# A nanobody against an actinomycete SUKH-4 immunity protein

How does a binder hold a surface made largely of loops, where carboxylates and exposed backbone surround a few aromatic side chains? Each polar group it covers gives up water and needs a partner in return. That is the problem this site on the SUKH-4 immunity protein from Actinomycetes poses for a 118-residue nanobody.

Target: MPLDEQQTWALLRELDEPGHWEVPHDFDGPAARARFERLAERLERLFDCSCEVDRHVQDASHLGRIVIPADATAALDQVTVTVSNFGGLVAVTLGNPGSYDEDEEREFFPASVRRRLEDELEALGYLPVSEHPLWTKYTGISGFDALYPPDRPPSWWDRFFDYL

Starting nanobody: QVQLVETGGGLVQAGGSLRLSCATSGFFFSFSRMGWYRQAPGKERELVASISSNGLTKYADSVKGRFTISRDNAKNTISLEMNSLKPDDTAVYYCNILSRRPRARDNWGQGTQVTVSS

The two are predicted to dock like this:
Amino acid sequence: MPLDEQQTWALLRELDEPGHWEVPHDFDGPAARARFERLAERLERLFDCSCEVDRHVQDASHLGRIVIPADATAALDQVTVTVSNFGGLVAVTLGNPGSYDEDEEREFFPASVRRRLEDELEALGYLPVSEHPLWTKYTGISGFDALYPPDRPPSWWDRFFDYL
Amino acid sequence: QVQLVETGGGLVQAGGSLRLSCATSGFFFSFSRMGWYRQAPGKERELVASISSNGLTKYADSVKGRFTISRDNAKNTISLEMNSLKPDDTAVYYCNILSRRPRARDNWGQGTQVTVSS
């Protein structure tokens, strides 16, 4: 079960370490990579597909991304799984992150498919979060916003799930 | 890096038609949800039509039934066929990746002017 919005905000504020924009201070790269590879294998079996996997992510707050083609699910676009370097957080999105709002997602992304995906994520110790509250302006106190021009502030998505 | 070049605008009388084209480069076009936007003077830019990587389309109520968005993944282009044009459609038209990610949202072309006279 994904966190509700208030639980999500509490966790994001907890994970928002000053000076650690790419990975947390205690990041175990090999362990994170191994879990990500197991996830990719499980998703390919679950959906009987060859998923596109982005493994070579640098200068980012996310570890990698797995793309499930649309014809492998009942969803009306590809499904993207983005794994954060922080807190075991993972976001499941219809299409590329940020491409659909909540109403569109409800219409085009079957709840049963999302549940199957999230069950696999939880079985591997990941914590699924909704992308939708993360598109709001970053309001954390870690200083992350100083990396951006004042007229183009980052979002909470940028803090945990995107390139720096 | 991301480049978006809009063409096909012009002056047309009310009731007329235009077809806009958008040439793209510098991103994975075939996997991107794309949109056509417009901005009239003194107004905010608004989304008028969108198309998913798999061809699912959506339209703003103000253009529904009159505009048709399409894509050509082989040429990395999207198009907007505009019929039954009204003076209220007068604006600069832009294409872009439809995403709330700042880097996608911040790469705008020069746009193409559409002017509809009464």
């Amino acid at each position: 079960m994904p966190l509700d919005e208030q639980q999500t905000w509490a966790l994001l504020r907890e994970l928002d370490e000053p000076g650690h924009w790419e990975v947390p201070h205690d990041f175990d790269g090999p362990a994170a990579r191994a879990r990500f590879e197991r996830l990719a294998e499980r998703l390919e079996r679950l959906f009987d597909c060859s998923c596109e996997v982005d493994r070579h992510v640098q200068d980012a707050s996310h570890l990698g991304r797995i793309v499930i083609p649309a014809d492998a699910t009942a969803a009306l676009d590809q499904v993207t799984v983005t794994v954060s370097n922080f807190g075991g957080l993972v976001a499941v999105t219809l299409g590329n992150p940020g491409s659909y709002d909540e109403d569109e997602e409800r219409e085009f992304f079957p709840a049963s498919v999302r549940r199957r995906l999230e069950d696999e994520l939880e079985a591997l110790g990941y914590l699924p979060v909704s992308e939708h509250p993360l598109w709001t302006k970053y309001t954390g106190i870690s200083g992350f916003d100083a990396l951006y021009p004042p007229d183009r502030p980052p979002s909470w998505w940028d803090r945990f799930f995107d390139y720096l | 890096q991301v480049q978006l070049v809009e063409t096909g605008g012009g002056l047309v009388q009310a009731g007329g038609s235009l077809r806009l084209s958008c040439a793209t480069s510098g991103f994975f076009f075939s996997f991107s949800r794309m949109g056509w936007y417009r901005q009239a003077p003194g107004k905010e830019r608004e989304l008028v039509a969108s198309i998913s990587s798999n061809g699912l389309t959506k339209y703003a109520d103000s253009v529904k039934g009159r505009f048709t968005i399409s894509r050509d993944n082989a040429k990395n282009t999207i198009s907007l066929e505009m019929n039954s044009l009204k003076p209220d459609d007068t604006a600069v038209y832009y294409c872009n990746i439809l995403s709330r990610r700042p880097r996608a949202r911040d790469n705008w072309g020069q746009g193409t002017q559409v002017t509809v006279s009464s």

The structures are predictions, and every verdict on binding is calculated from them, with nothing measured. Numbering runs sequentially along each chain, with no antibody scheme. Each round alters the parent sequence, the best design up to that point, and is compared with it.

## The central loop and the D77 patch

Round 1 makes S99L in CDR3, and the predicted effect is negative. The nanobody's serine hydrogen-bonds to the backbone of target P97, while the leucine version yields no reliable docked structure. Leucine has no hydroxyl and needs more room, and either could matter so close to the target's main chain.

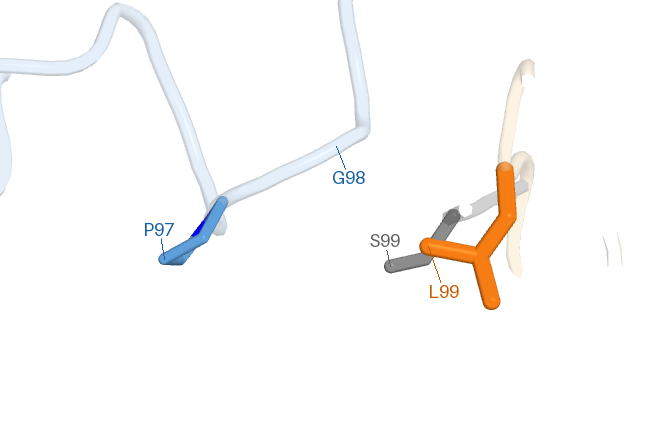
S99L beside target P97 and G98, with the old side chain gray, the new one orange and the target's residues blue. Dashes in these pictures mark polar contacts in a single prediction; the discussion ignores those that don't recur across predictions.

In round 2, the CDR2 change S53T is expected to hurt. Serine hydrogen-bonds to target D77; with threonine, the nanobody cannot be placed with confidence. Since the hydroxyl survives, the added methyl may crowd the site or turn that hydroxyl away.

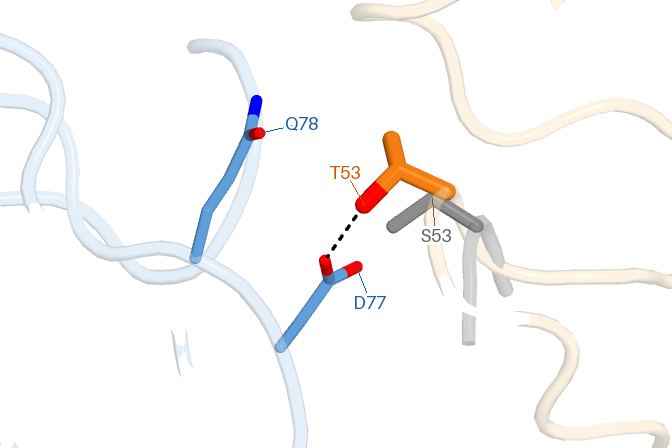
S53T with target D77 and Q78.

## CDR3 and CDR1 along the target's backbone

Round 3 brings R103S in CDR3, which is expected to help. The arginine hydrogen-bonds to the backbone of Y163 and L164 at the target's C-terminus. Serine makes no consistent contact, although nanobody F31 now rests against target E52. Perhaps tethering a long side chain to a chain end costs more than it returns. R103S enters the parent sequence.

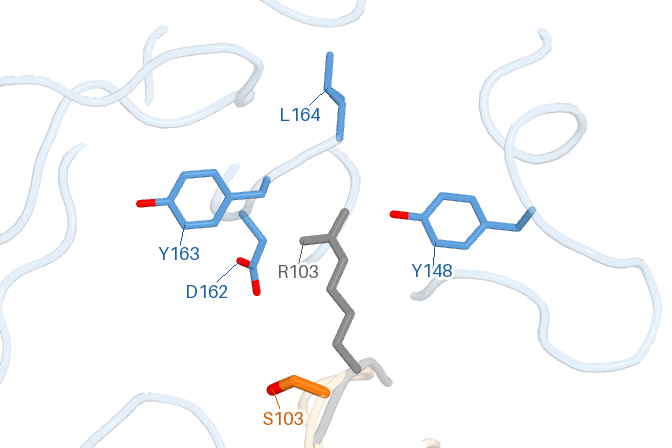
R103S near target Y148, D162, Y163 and L164.

For L98Y, the CDR3 change of round 4, the predicted effect is neutral. Leucine's backbone hydrogen bond with target S99 fades to a glancing contact. Nanobody S52 and N54 gain packing on target Y100 and L76, respectively, while F31 leaves target E52 and nanobody R100 loses a bond to the target's G98 backbone. These shifts seem to cancel, and leucine stays.

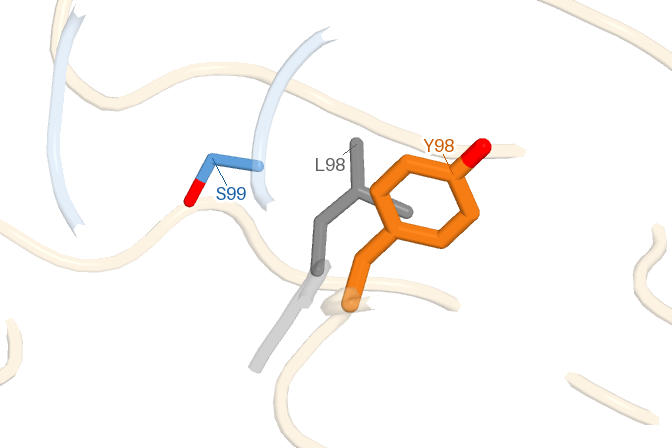
L98Y next to target S99.

Round 5 tries R33Y in CDR1, with a strongly negative predicted effect. The arginine hydrogen-bonds to the backbone of target S99, lies against that residue and Y100, and forms a salt bridge with E104. Tyrosine gives no trustworthy complex, probably because a neutral ring cannot serve both a backbone carbonyl and a carboxylate as guanidinium does.

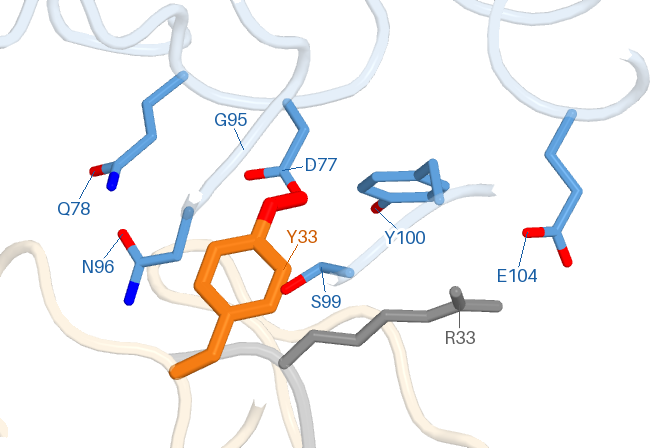
R33Y among target D77, Q78, N96, S99, Y100 and E104.

L98V, in round 6, is expected to help. Valine keeps the same backbone hydrogen bond with target S99 as leucine, so the contacts leave the gain unexplained. A β-branched residue might steady the extended backbone at the base of CDR3. The change is carried forward.

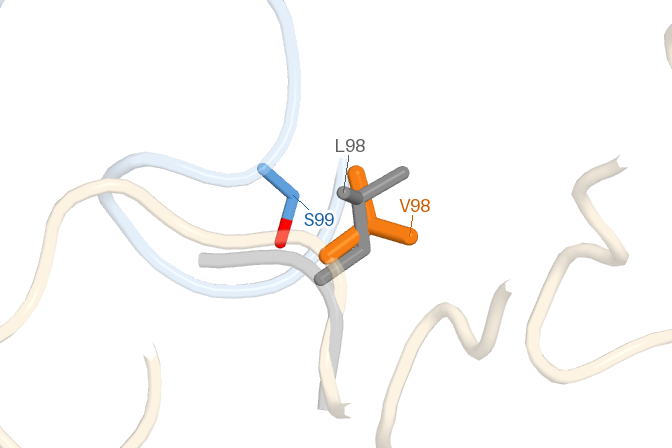
L98V next to target S99.

Round 7 makes S99I, which is expected to hurt badly. Serine's bond to the target's P97 backbone becomes impossible, and no dependable binding arrangement emerges. Together with leucine, this suggests that the position has little tolerance for a bulky hydrocarbon.

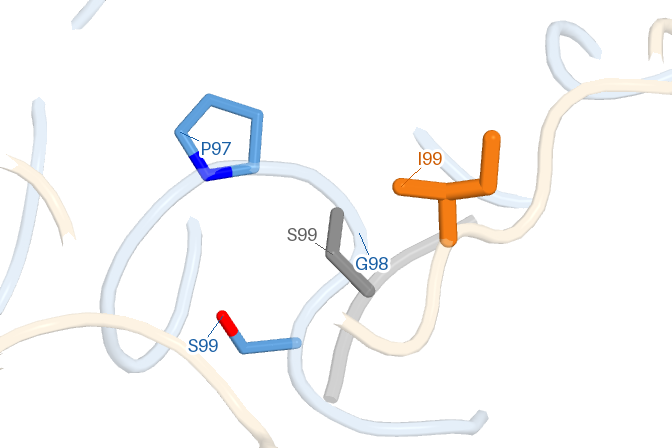
S99I against target P97, G98 and S99.

The predicted effect of round 8, R100S in CDR3, is large and negative. The arginine hydrogen-bonds to the backbone of target G98 and Y100, packs against G98 and W135, pairs with E131 and bonds to H132. Serine retains the G98 hydrogen bonds and W135 contact but loses the rest, and nanobody S99 lets go of target P97. Reach and positive charge both appear to matter.

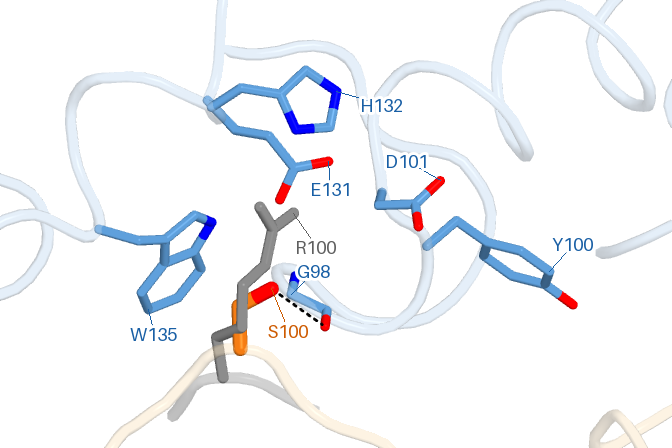
R100S with target G98, Y100, E131, H132 and W135.

## The edges of the interface

Round 9 introduces D106P late in CDR3 and is expected to hurt. In this parent sequence, the aspartate both packs against target R152 and forms a salt bridge with it. Proline holds no lasting contact, and nanobody R100 loses packing and a hydrogen bond at target G98. Besides removing a charge, proline may bend the loop enough to disturb its center.

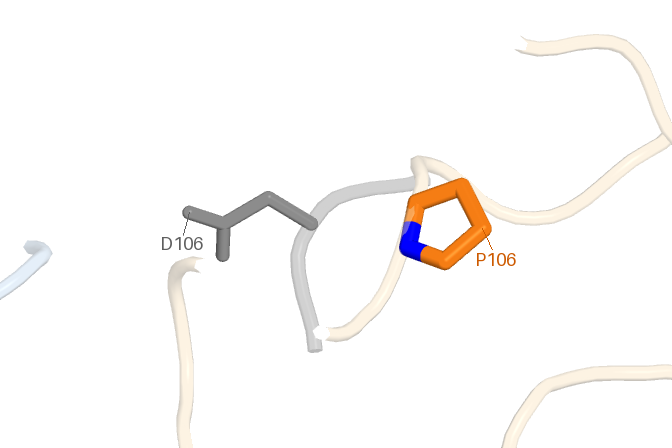
D106P with the old binder laid onto the new pose and no target residue near enough to draw.

With K58L in CDR2, round 10 has a positive predicted effect. Lysine forms a salt bridge with target E104 and touches F108; leucine keeps only the F108 contact. Nanobody R33 already engages E104, so a second cation may not repay the cost of shedding its water. Leucine joins the parent sequence.

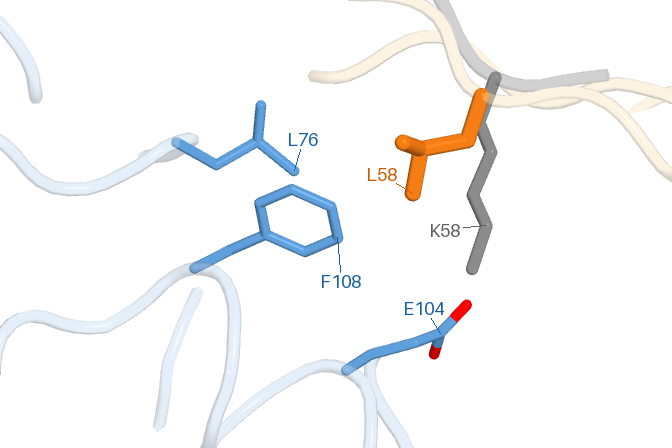
K58L with target L76, E104 and F108.

Round 11 combines F31K+S52N, in CDR1 and CDR2, and the pair is expected to help. Phenylalanine only grazes target Q78 and N96, and lysine does the same while also brushing E52. Asparagine keeps serine's packing against target D77 and adds hydrogen bonds to the L76 backbone and Y100. Elsewhere, nanobody R105 gains a bond to the backbone of target P153, and R33 loses its packing on target S99. The amide's new bonds are a plausible explanation, but neither change is tested alone. Both are kept.

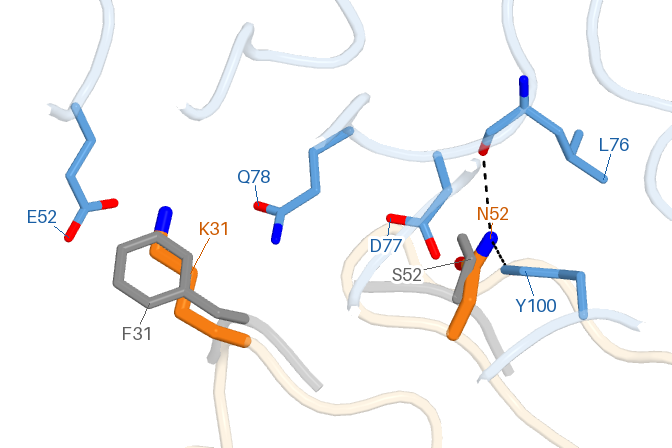
F31K+S52N with target E52, L76, D77, Q78 and Y100.

## Around W135 and E104

R100H, in round 12, is expected to hurt. Histidine preserves the main-chain bond with target G98, packs against Y100 and D101, and bonds to the D101 backbone, but gives up arginine's E131 salt bridge and W135 packing. Nanobody R101 gains a salt bridge with target D158 and P102 meets W135, while V98 and R105 lose their bonds to the target. Like serine, histidine seems too short and too weakly charged to replace arginine.

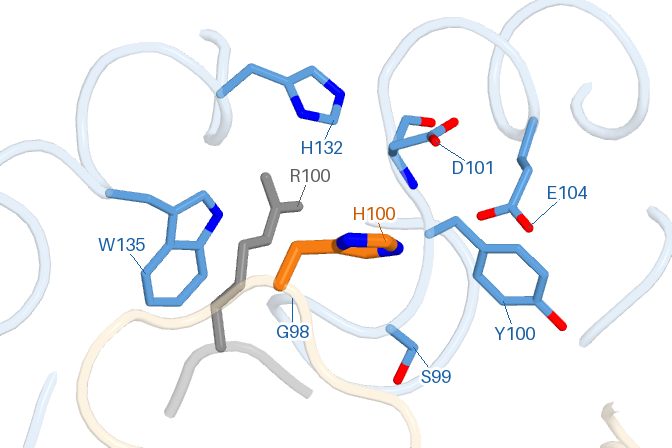
R100H among target G98, S99, Y100, D101, H132 and W135.

Round 13 pairs S53H in CDR2 with R101M in CDR3, and the predicted effect of S53H+R101M is negative. Histidine maintains the bond to target D77 and adds contact with Q78. Methionine still lies against target W135 and avoids arginine's closeness to the like-charged R65, but forfeits the D162 salt bridge. That loss could be responsible, though the two changes cannot be separated.

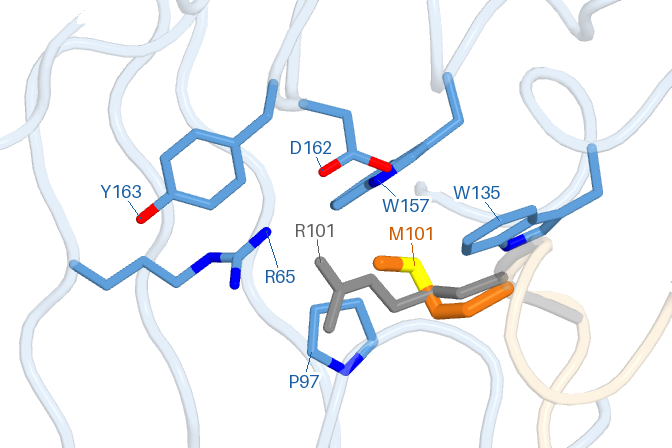
R101M with target R65, P97, W135, W157, D162 and Y163.

In round 14, R33T is expected to hurt severely. Arginine's links to the target's S99 backbone, Y100 and E104 give way to a complex that cannot be modelled reliably. A small polar residue fares as poorly as the aromatic one, pointing to a need for both length and charge.

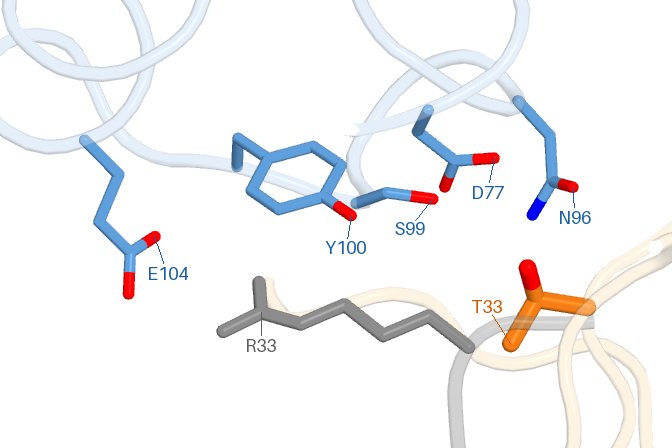
R33T with target D77, N96, S99, Y100 and E104.

The predicted effect of R101W, round 15, is negative. Tryptophan spreads over target W135, T136, K137, P154 and S155 but cannot pair with D162. Nanobody R33 and R100 gain some packing, yet V98 loses its bond to target S99, and R100 loses bonds to the G98 and Y100 backbone. The broader hydrophobic contact apparently fails to make up for these polar losses.

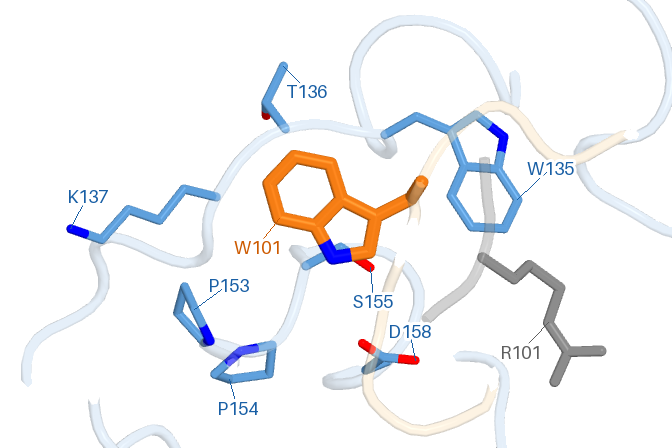
R101W, with the old binder laid onto the new pose, near target W135, T136, K137, P154, S155 and D158.

Round 16 makes L58G, which is expected to make little difference. Contact with target F108 disappears, while nanobody P102 gains packing on target D158 and D106 gains a backbone bond to R152. Those gains may compensate, or the earlier benefit at position 58 may owe more to removing lysine than to adding leucine. The parent sequence keeps leucine.

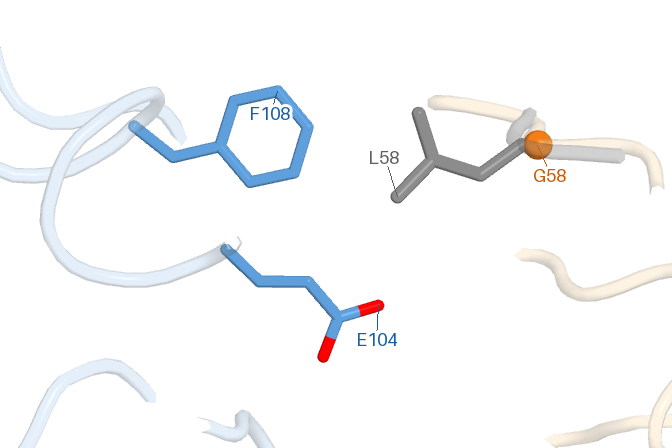
L58G with target E104 and F108.

## What the target asks of a binder

The best design carries F31K+S52N+K58L+L98V+R103S. Its modelled interface is confident, and it is predicted to bind far better than the starting nanobody.

Final sequence: QVQLVETGGGLVQAGGSLRLSCATSGFFFSKSRMGWYRQAPGKERELVASINSNGLTLYADSVKGRFTISRDNAKNTISLEMNSLKPDDTAVYYCNIVSRRPSARDNWGQGTQVTVSS

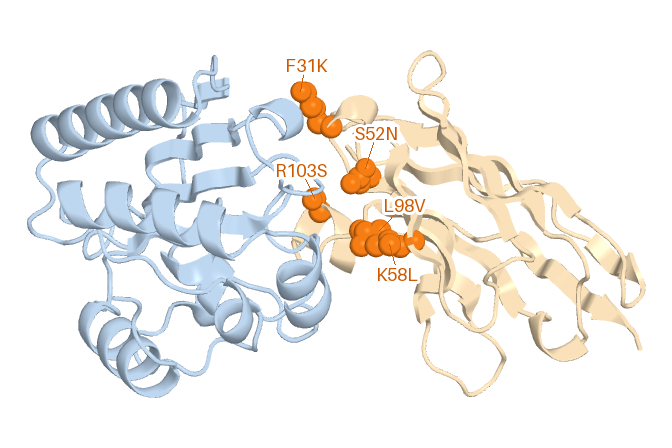
The whole final complex, with the target pale blue, the nanobody pale orange and side chains that differ from the start as orange spheres.

Above all, the predictions favor arginines at nanobody positions 33 and 100, each joining the backbone of the target's central loop to a glutamate, E104 and E131 respectively. They also favor arginine at 101, against target W135 and D162, serine at 99 for the P97 backbone, serine at 53 for D77, and aspartate at 106 beside R152.

Around that core, they prefer valine at 98 and serine over arginine at 103. At 58, leucine or glycine does better than lysine. Asparagine at 52, bonding to target L76 and Y100, is favored in combination with lysine at 31.

They argue against shortening or neutralizing the core arginines, putting large hydrophobes at 99, branching the side chain at 53 and placing proline at 106. On this target, the modelled advantage lies in well-placed polar contacts along the loops, and extra packing is a poor exchange for them.